Student: How does a binder hold a surface that is greasy in the middle and positively charged around it? The target is the GxxExxY protein from Candidatus Magasanikbacteria. At this site its helices offer V25, V29, A32, I33, A45 and I48 as greasy ground, with the aromatic Y41 beside them and R40, K44 and K52 supplying positive charge. The binder is a nanobody, numbered straight along its chain.

Target sequence: MVNNNYTLRRNDLLYPELSYKINGVLFGVHNAIGGNNLERYVQKAVAIGLKKVRLKFEEQYYVPIKYNDKIVGKYFLDFLIEDKVVLELKRGRFIPKNIYSQVGQYLDSLGFKLAIIGCFAQDCVVIKRIVNHNLFS
Starting nanobody: EVQLQESGGGLVQAGGSLRLSCAASGSLTDFDIVGWYRQAPGKQREVVAVIFGGDITLYVDSVKGRFTISRDNAKNTVYLQMNSLKPEDTAVYYCNVAALLSFRPAEWGKGTLVTVSS

Here is the predicted structure of the unmutated complex.
Amino acid sequence: MVNNNYTLRRNDLLYPELSYKINGVLFGVHNAIGGNNLERYVQKAVAIGLKKVRLKFEEQYYVPIKYNDKIVGKYFLDFLIEDKVVLELKRGRFIPKNIYSQVGQYLDSLGFKLAIIGCFAQDCVVIKRIVNHNLFS
Amino acid sequence: EVQLQESGGGLVQAGGSLRLSCAASGSLTDFDIVGWYRQAPGKQREVVAVIFGGDITLYVDSVKGRFTISRDNAKNTVYLQMNSLKPEDTAVYYCNVAALLSFRPAEWGKGTLVTVSS
């Protein structure tokens, strides 16, 4: 029987220690406050959790949206962690497909390899990973 | 493992004030989050106000400017001062505490009923 670990080794292991700590914070926050809370409440709880595991982060990281070299909009990442990993928080179980494309685009423009989306549903947290395909193709 | 007891609920006319108290059987400084939730009949429990760590507060928009959360660590008590009360504030109010990196669920009080009449 073939060991499927071959297929996960290079792309699925981006920042494994950092990802483990981030995932632990997301699970710990959900254990403490549950799902279906205000998005700002979840954001503040996650910020406290990140501090407790001694991760450096910025909240509400500014991303300009540009067209023809002009700023036509702006976006704020919920967290940039260790200058490496974007963390976005959502309520509910599902992420619209356009959000995957949007996040992928600004990962590429900013030069980051990985985004994690933590979806706080009532019964669980769902963790999704978005990998910057331009760094691996 | 901590016991929480709310008090201070009751019937009040719109525009009035109430102060809720929540006495804890242990030290409030052991928790990362101390707060108040409420549940109106037929609705889900919602956050009202919380204190993170020592000083950071968050309020739901519908109570901002009217309600104030505070705590007295020497008395192991958290308070909710509710001013300018409205009929839509009618609910059972629960206090709760949580430690973020524990594997224990949040601890909840039994609730105190607040009824705001028009």

Tutor: The binder needs greasy side chains for the middle and something acidic for the charge. Everything we discuss, structures and outcomes alike, is computed; no assay was done, so whether any of these designs really binds is unknown.

Student: The first mutant has F to G at position 103 and A to G at position 106, both in CDR3. F103 sits only lightly against target N31, and A106 lightly against N31 and A32. Predict the outcome on complex formation with the target.

Tutor: Complex formation is predicted to be favoured, so this becomes the running best. G103 now makes a backbone hydrogen bond to N31, and G106 a backbone-to-backbone one with A32. Losing side-chain bulk may let the loop come closer, but the two mutations can't be credited separately.

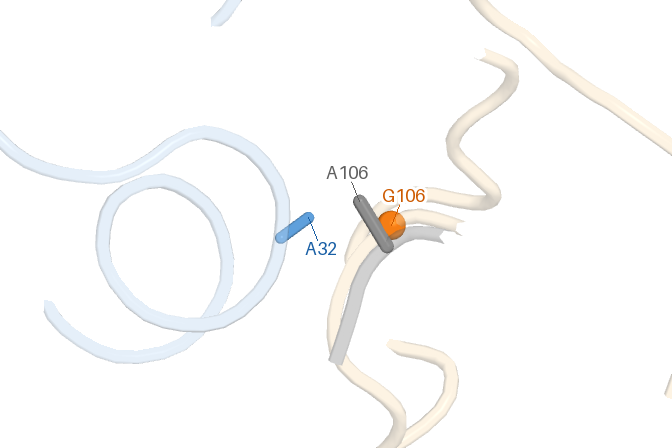
A to G at position 106, old side chain gray, new residue orange, with target A32 in blue. The close-ups each come from a single predicted structure, whose polar contacts are dashed; only those that persist from model to model count as bonds in the text.

Student: Next, I to T at position 33, in CDR1. The binder's I33 rests against target Y41. Does this mutant outperform the running best at binding?

Tutor: No, it is predicted to underperform by a wide margin, and the running best stays. The model finds no placement it trusts, so there are no new contacts to read. Threonine is smaller and more polar, which probably suits the face of Y41 less well.

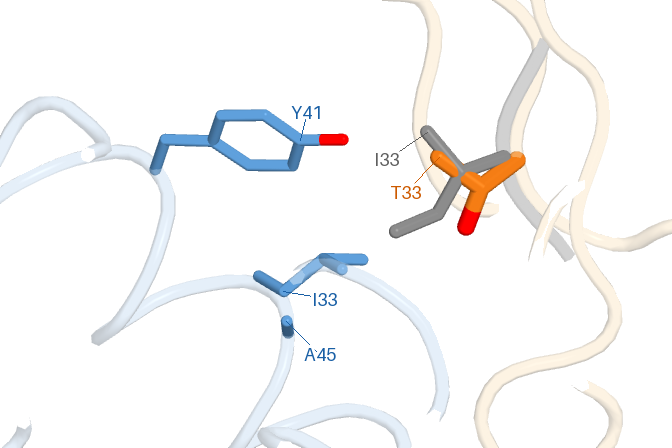
I to T at position 33, laid onto the earlier design's pose, with target I33, Y41 and A45.

Student: Now two CDR2 mutations: F to Y at position 52 and L to W at position 58. F52 lies on target Y41, K44 and I48; L58 on R40 and Y41. With both in the binder, would the complex be more or less stable?

Tutor: Much less stable, by prediction, so the running best is kept. The nanobody settles in a different pose: Y52 hydrogen-bonds to N23 and leans on N23 and F27, while W58 sits on Y20, G24 and F27. The added size may not fit the original arrangement, though the pair doesn't show which mutation matters more.

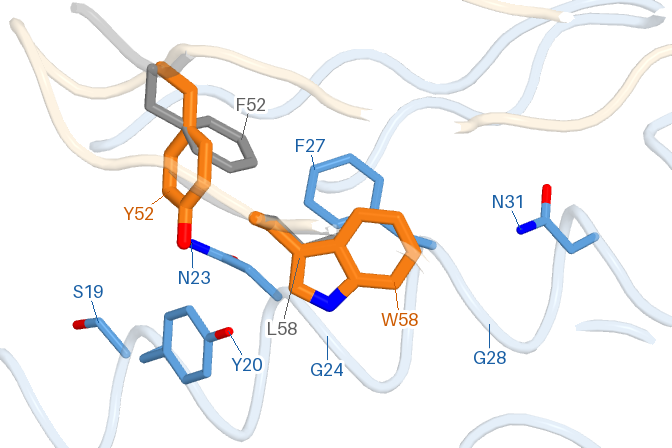
F to Y at position 52 and L to W at position 58, with the old binder laid onto the new pose, near target Y20, N23, G24 and F27.

Student: Then D to L at position 32 in CDR1, with R to T at position 104 in CDR3. D32 forms a salt bridge with target K52 and rests on I48; R104 only grazes N31 and A32. Is this mutant a weaker or stronger partner?

Tutor: Weaker, it appears, and by a large predicted margin; the running best is unchanged. Again no reliable pose emerges. Leucine has no charge to pair with K52, a likely part of the loss, but R104 changed too.

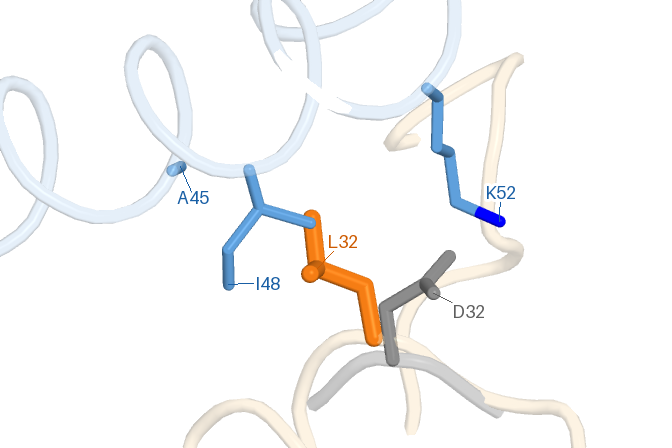
D to L at position 32, laid onto the earlier design's pose, with target A45, I48 and K52.

Student: What about L to Y at positions 58 and 100 together? L58 covers R40 and Y41, and L100, in CDR3, nestles against V29, A45 and I48. Kindly let me know what you would expect this to do to the strength of binding.

Tutor: Probably weaken it, and severely, so we go on from the same running best. The model can't place this mutant with confidence. Two larger, more polar side chains may be poorly suited to greasy spots, but the predictions don't separate them.

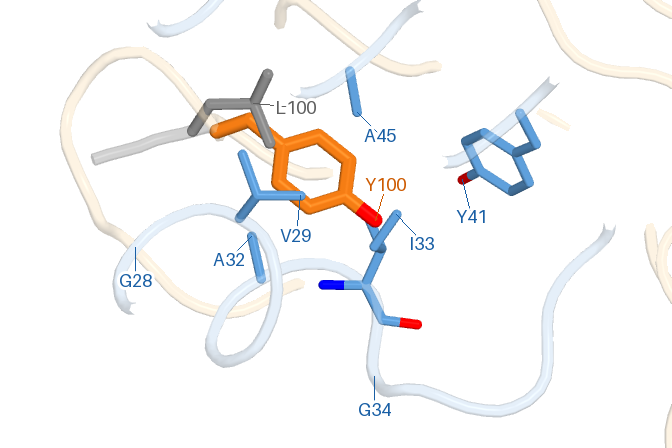
L to Y at position 100, laid onto the earlier design's pose, with target V29, A45 and I48 among the residues drawn.

Student: A triple mutant: F to L at position 52, A to S at position 98 and L to Q at position 100. F52 and L100 touch what they did before, and A98 rests on A32. Does it lose affinity for the target?

Tutor: Yes, a large loss of affinity is predicted, and the running best holds. The pose shifts: L52 now meets A45, S98 has only a light touch on A32, and Q100 lies on G28. Y37's hydrogen bond also moves from Y41 to the backbone of A32. Polar glutamine is a plausible culprit in a greasy spot, but not an isolated one.

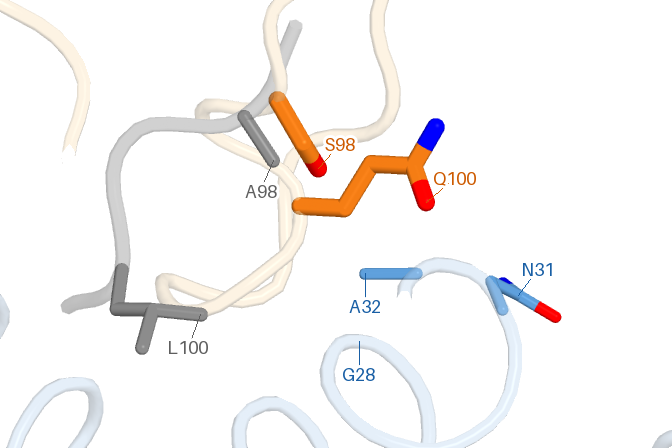
A to S at position 98 and L to Q at position 100, with the old binder laid onto the new pose, near target G28, N31 and A32.

Student: Position 100 again, now L to I alone. The leucine still touches V29, A45 and I48. Predict the outcome for complex formation.

Tutor: It is predicted to be favoured, and this mutant is the new running best. I100 keeps I48 and gains a backbone hydrogen bond to K52, while Q44 gains one to Q122. Yet packing on V29 and A45 goes, as does G103's hydrogen bond to N31. The contacts alone don't clearly explain the gain.

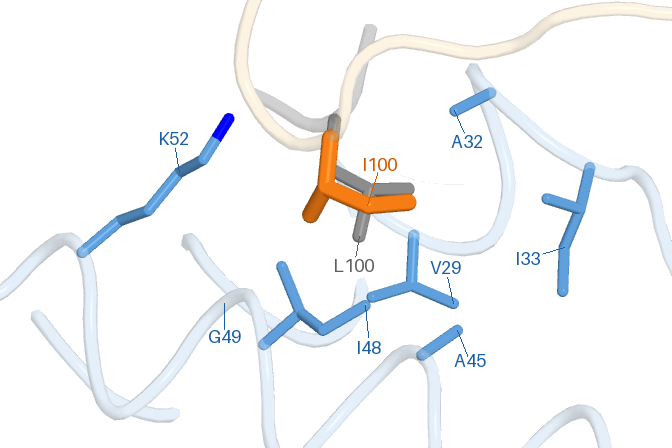
L to I at position 100, with target V29, A45, I48 and K52 among the residues drawn.

Student: Now three CDR3 mutations: I to L at position 100, P to Q at position 105 and G to V at position 106. I100 has the contacts you just gave, P105 lies lightly by N31 and A32, and G106 keeps its backbone bond with A32. Does this mutant outperform the running best?

Tutor: No, it is predicted to fall far short, and the running best remains. L100 moves onto G28 and G49, Q105 hydrogen-bonds to N31, and V106 holds nothing steadily. Valine's bulk may spoil the close backbone approach at 106, though three mutations came at once.

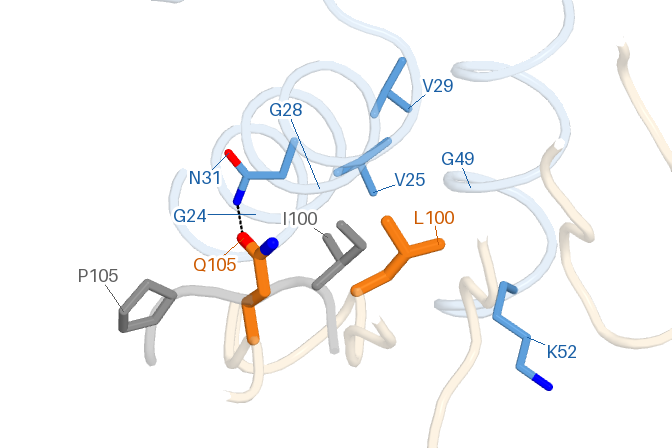
I to L at position 100 and P to Q at position 105, with the old binder laid onto the new pose, near target G28, N31 and G49.

Student: Next, G to D at position 54 and I to T at position 56, both in CDR2, with A to I at position 99 in CDR3. G54 and I56 have no steady contact, and A99 is only near A32. Would the complex be more or less stable?

Tutor: More stable, by prediction, and this mutant becomes the running best. The new contacts are slight: D54 and T56 come near K44, and I99 near A32 and K52. D61 even loses its salt bridge with R40. An acidic residue close to K44 may help, but nothing here isolates it.

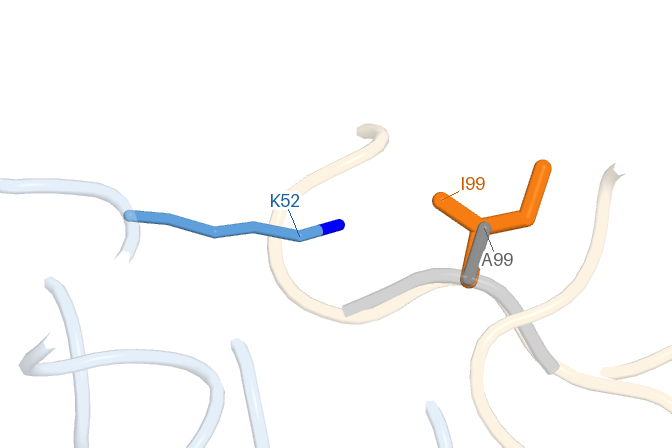
A to I at position 99, with target K52.

Student: Then L to F at position 58 with R to Y at position 104. L58 still rests on R40 and Y41, and R104 now makes a backbone hydrogen bond to N31. Is this a weaker or stronger partner?

Tutor: Weaker, it appears, by a large predicted margin, so the running best stands. F58 keeps R40 and Y41 and adds L38, but V47 and V60 both lose L38. Y104 has only a faint contact with N31, and G106 loses its bond with A32. The larger ring may crowd its neighbours; the share due to position 104 is unknown.

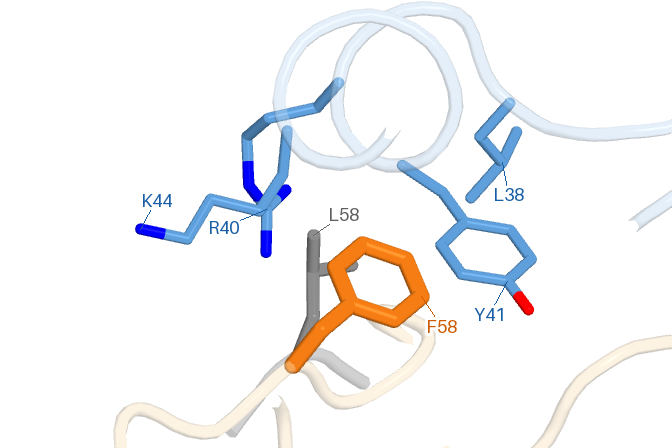
L to F at position 58, with target L38, R40, Y41 and K44.

Student: G to P at position 106, alone. The glycine has its backbone-to-backbone hydrogen bond with A32. What would you expect this to do to the strength of binding, if anything?

Tutor: Probably nothing: the two are predicted to be about level, and the running best is retained. P106 gives up that hydrogen bond but rests against A32, while Y59 and D61 regain contacts with R40. These changes may offset one another.

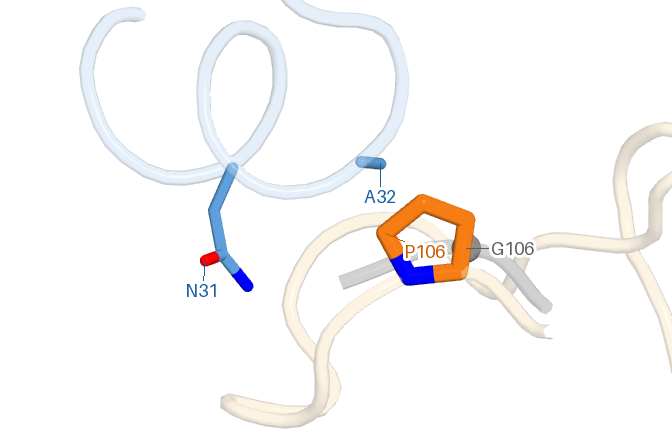
G to P at position 106, with target N31 and A32.

Student: D to R at position 32, plus I to P at position 99. D32 has its salt bridge with K52 and its contact with I48; I99 is lightly placed by A32 and K52. Does the mutant lose affinity?

Tutor: Yes, much of it, by prediction, and the running best is untouched. R32 finds no steady partner, and P99 stays only near A32. Arginine and K52 are both positive and should repel, a likely contributor alongside the unseparated change at 99.

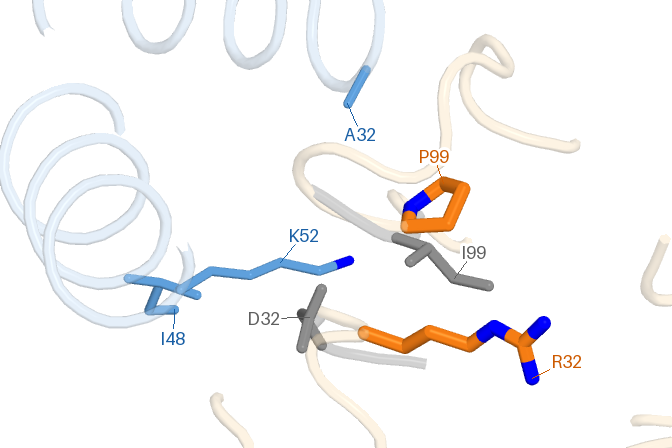
D to R at position 32 and I to P at position 99, with target A32, I48 and K52.

Student: Another triple: D to N at position 32, Y to R at position 59 and G to N at position 106. D32 and G106 have the contacts already described, and Y59 is just within reach of L38. Predict the outcome for complex formation.

Tutor: It is predicted to be strongly disfavoured, and we keep the running best. N32 still rests on I48 but has no salt bridge with K52. R59 makes a backbone hydrogen bond to R40, and N106's side chain bonds to the backbone of A32. Losing the charge at 32 fits the drop, without proving the cause.

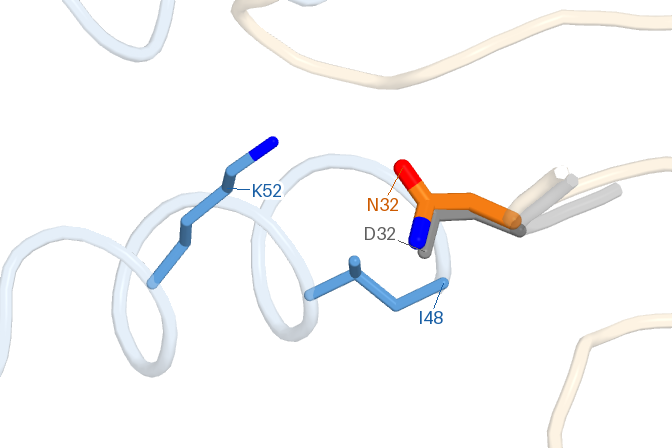
D to N at position 32, with target I48 and K52.

Student: L to H at position 58, by itself. The leucine covers R40 and Y41. Does this mutant outperform the running best?

Tutor: No, it is predicted to underperform, plainly though not drastically, so the running best stays. H58 still meets Y41 but leaves R40, and V47 loses L38. Histidine is more polar than leucine, which probably costs greasy contact.

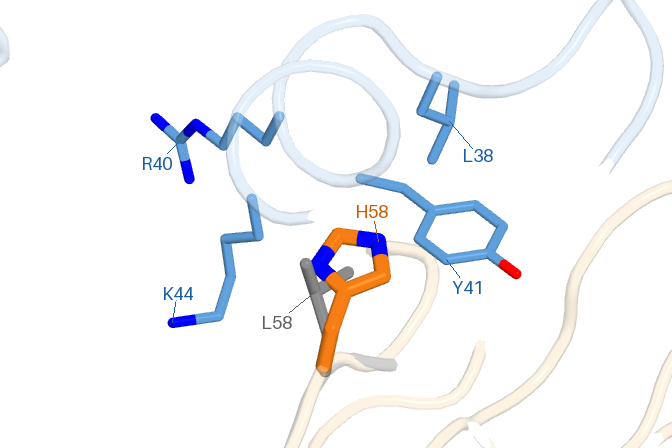
L to H at position 58, with target L38, R40, Y41 and K44.

Student: L to S at position 101, in CDR3. The leucine fits against V25, G28 and G49. Would the complex be more or less stable?

Tutor: Less stable, by a plain predicted margin, and the running best is kept. S101 drops all three contacts and comes only slightly near K52. A small polar side chain offers little to a greasy patch, the likely reason here.

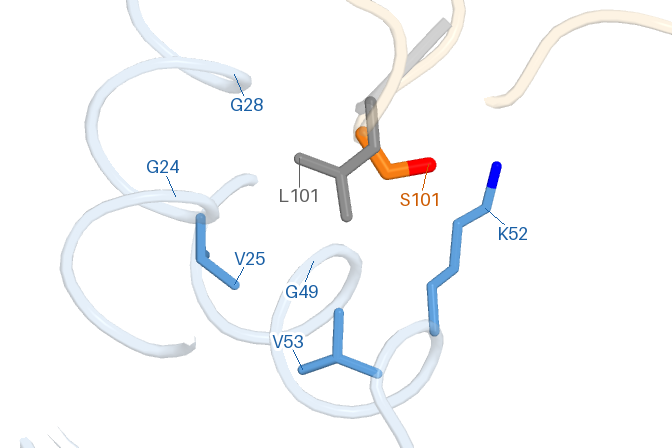
L to S at position 101, with target V25, G28, G49 and K52 among the residues drawn.

Student: And I to M at position 33, P to V at position 105 and G to S at position 106? The binder's I33 rests on Y41, P105 is loosely near N31 and A32, and G106 is bonded to A32. Weaker or stronger partner?

Tutor: Weaker, it appears, by a plain predicted margin, so the running best is not replaced. M33 still reaches Y41, V105 holds nothing steadily, and S106 merely skims A32 without the hydrogen bond. Y37 also loses its bond to Y41. Losing backbone bonding at 106 may contribute, but the mutations can't be separated.

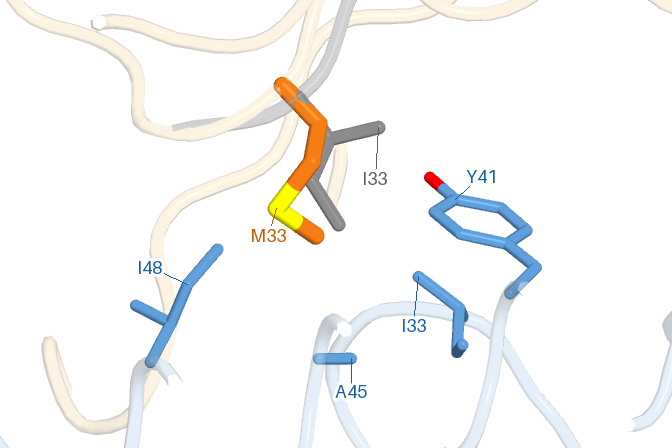
I to M at position 33, with target I33, Y41, A45 and I48.

Student: So which design finishes best?

Tutor: The one carrying G54D, I56T, A99I, L100I, F103G and A106G, written in the short form. It is predicted to be far better than the start, with a confidently modelled interface.

Final design: EVQLQESGGGLVQAGGSLRLSCAASGSLTDFDIVGWYRQAPGKQREVVAVIFGDDTTLYVDSVKGRFTISRDNAKNTVYLQMNSLKPEDTAVYYCNVAIILSGRPGEWGKGTLVTVSS

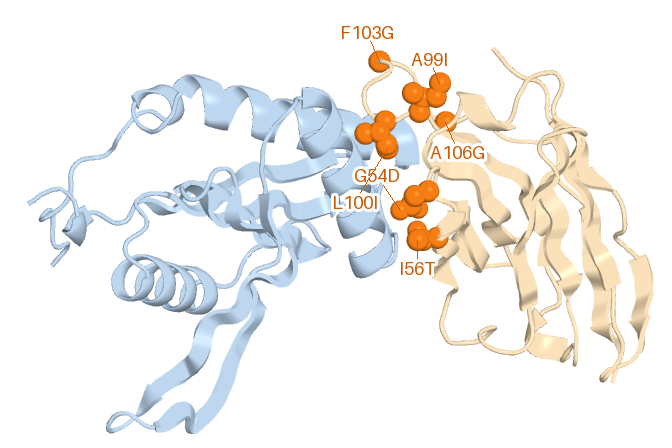
The whole final complex, target pale blue and binder pale orange, with side chains that differ from the start as orange spheres.

Student: What, then, does this target want from a binder?

Tutor: The predictions favor an acidic residue at 32, facing K52. Leucine, arginine and asparagine there all came with large predicted losses, though always beside other mutations. They also favor greasy side chains of the right shape. Isoleucine at 33 suits Y41: threonine alone is predicted to be much worse, while methionine was tried only in company. Leucine at 58 covers R40 and Y41; histidine alone looks worse, and the mutants with tyrosine, tryptophan or phenylalanine there fared badly too. Isoleucine at 100 is favored over leucine, and leucine at 101 over serine, each in a single swap. Phenylalanine at 52 looks worth keeping, though its replacements were never tested alone.

At 106, glycine allows close backbone contact with A32, and proline appears equally acceptable; valine, asparagine and serine appeared only in losing combinations. Y37, V47 and V50 also line the modelled interface around Y41, but were never changed. An acidic residue near K44, as at 54, is a promising but unisolated idea. What to avoid, on these predictions, is positive charge facing K52, polar side chains on the greasy patch, and extra bulk where the fit is already close.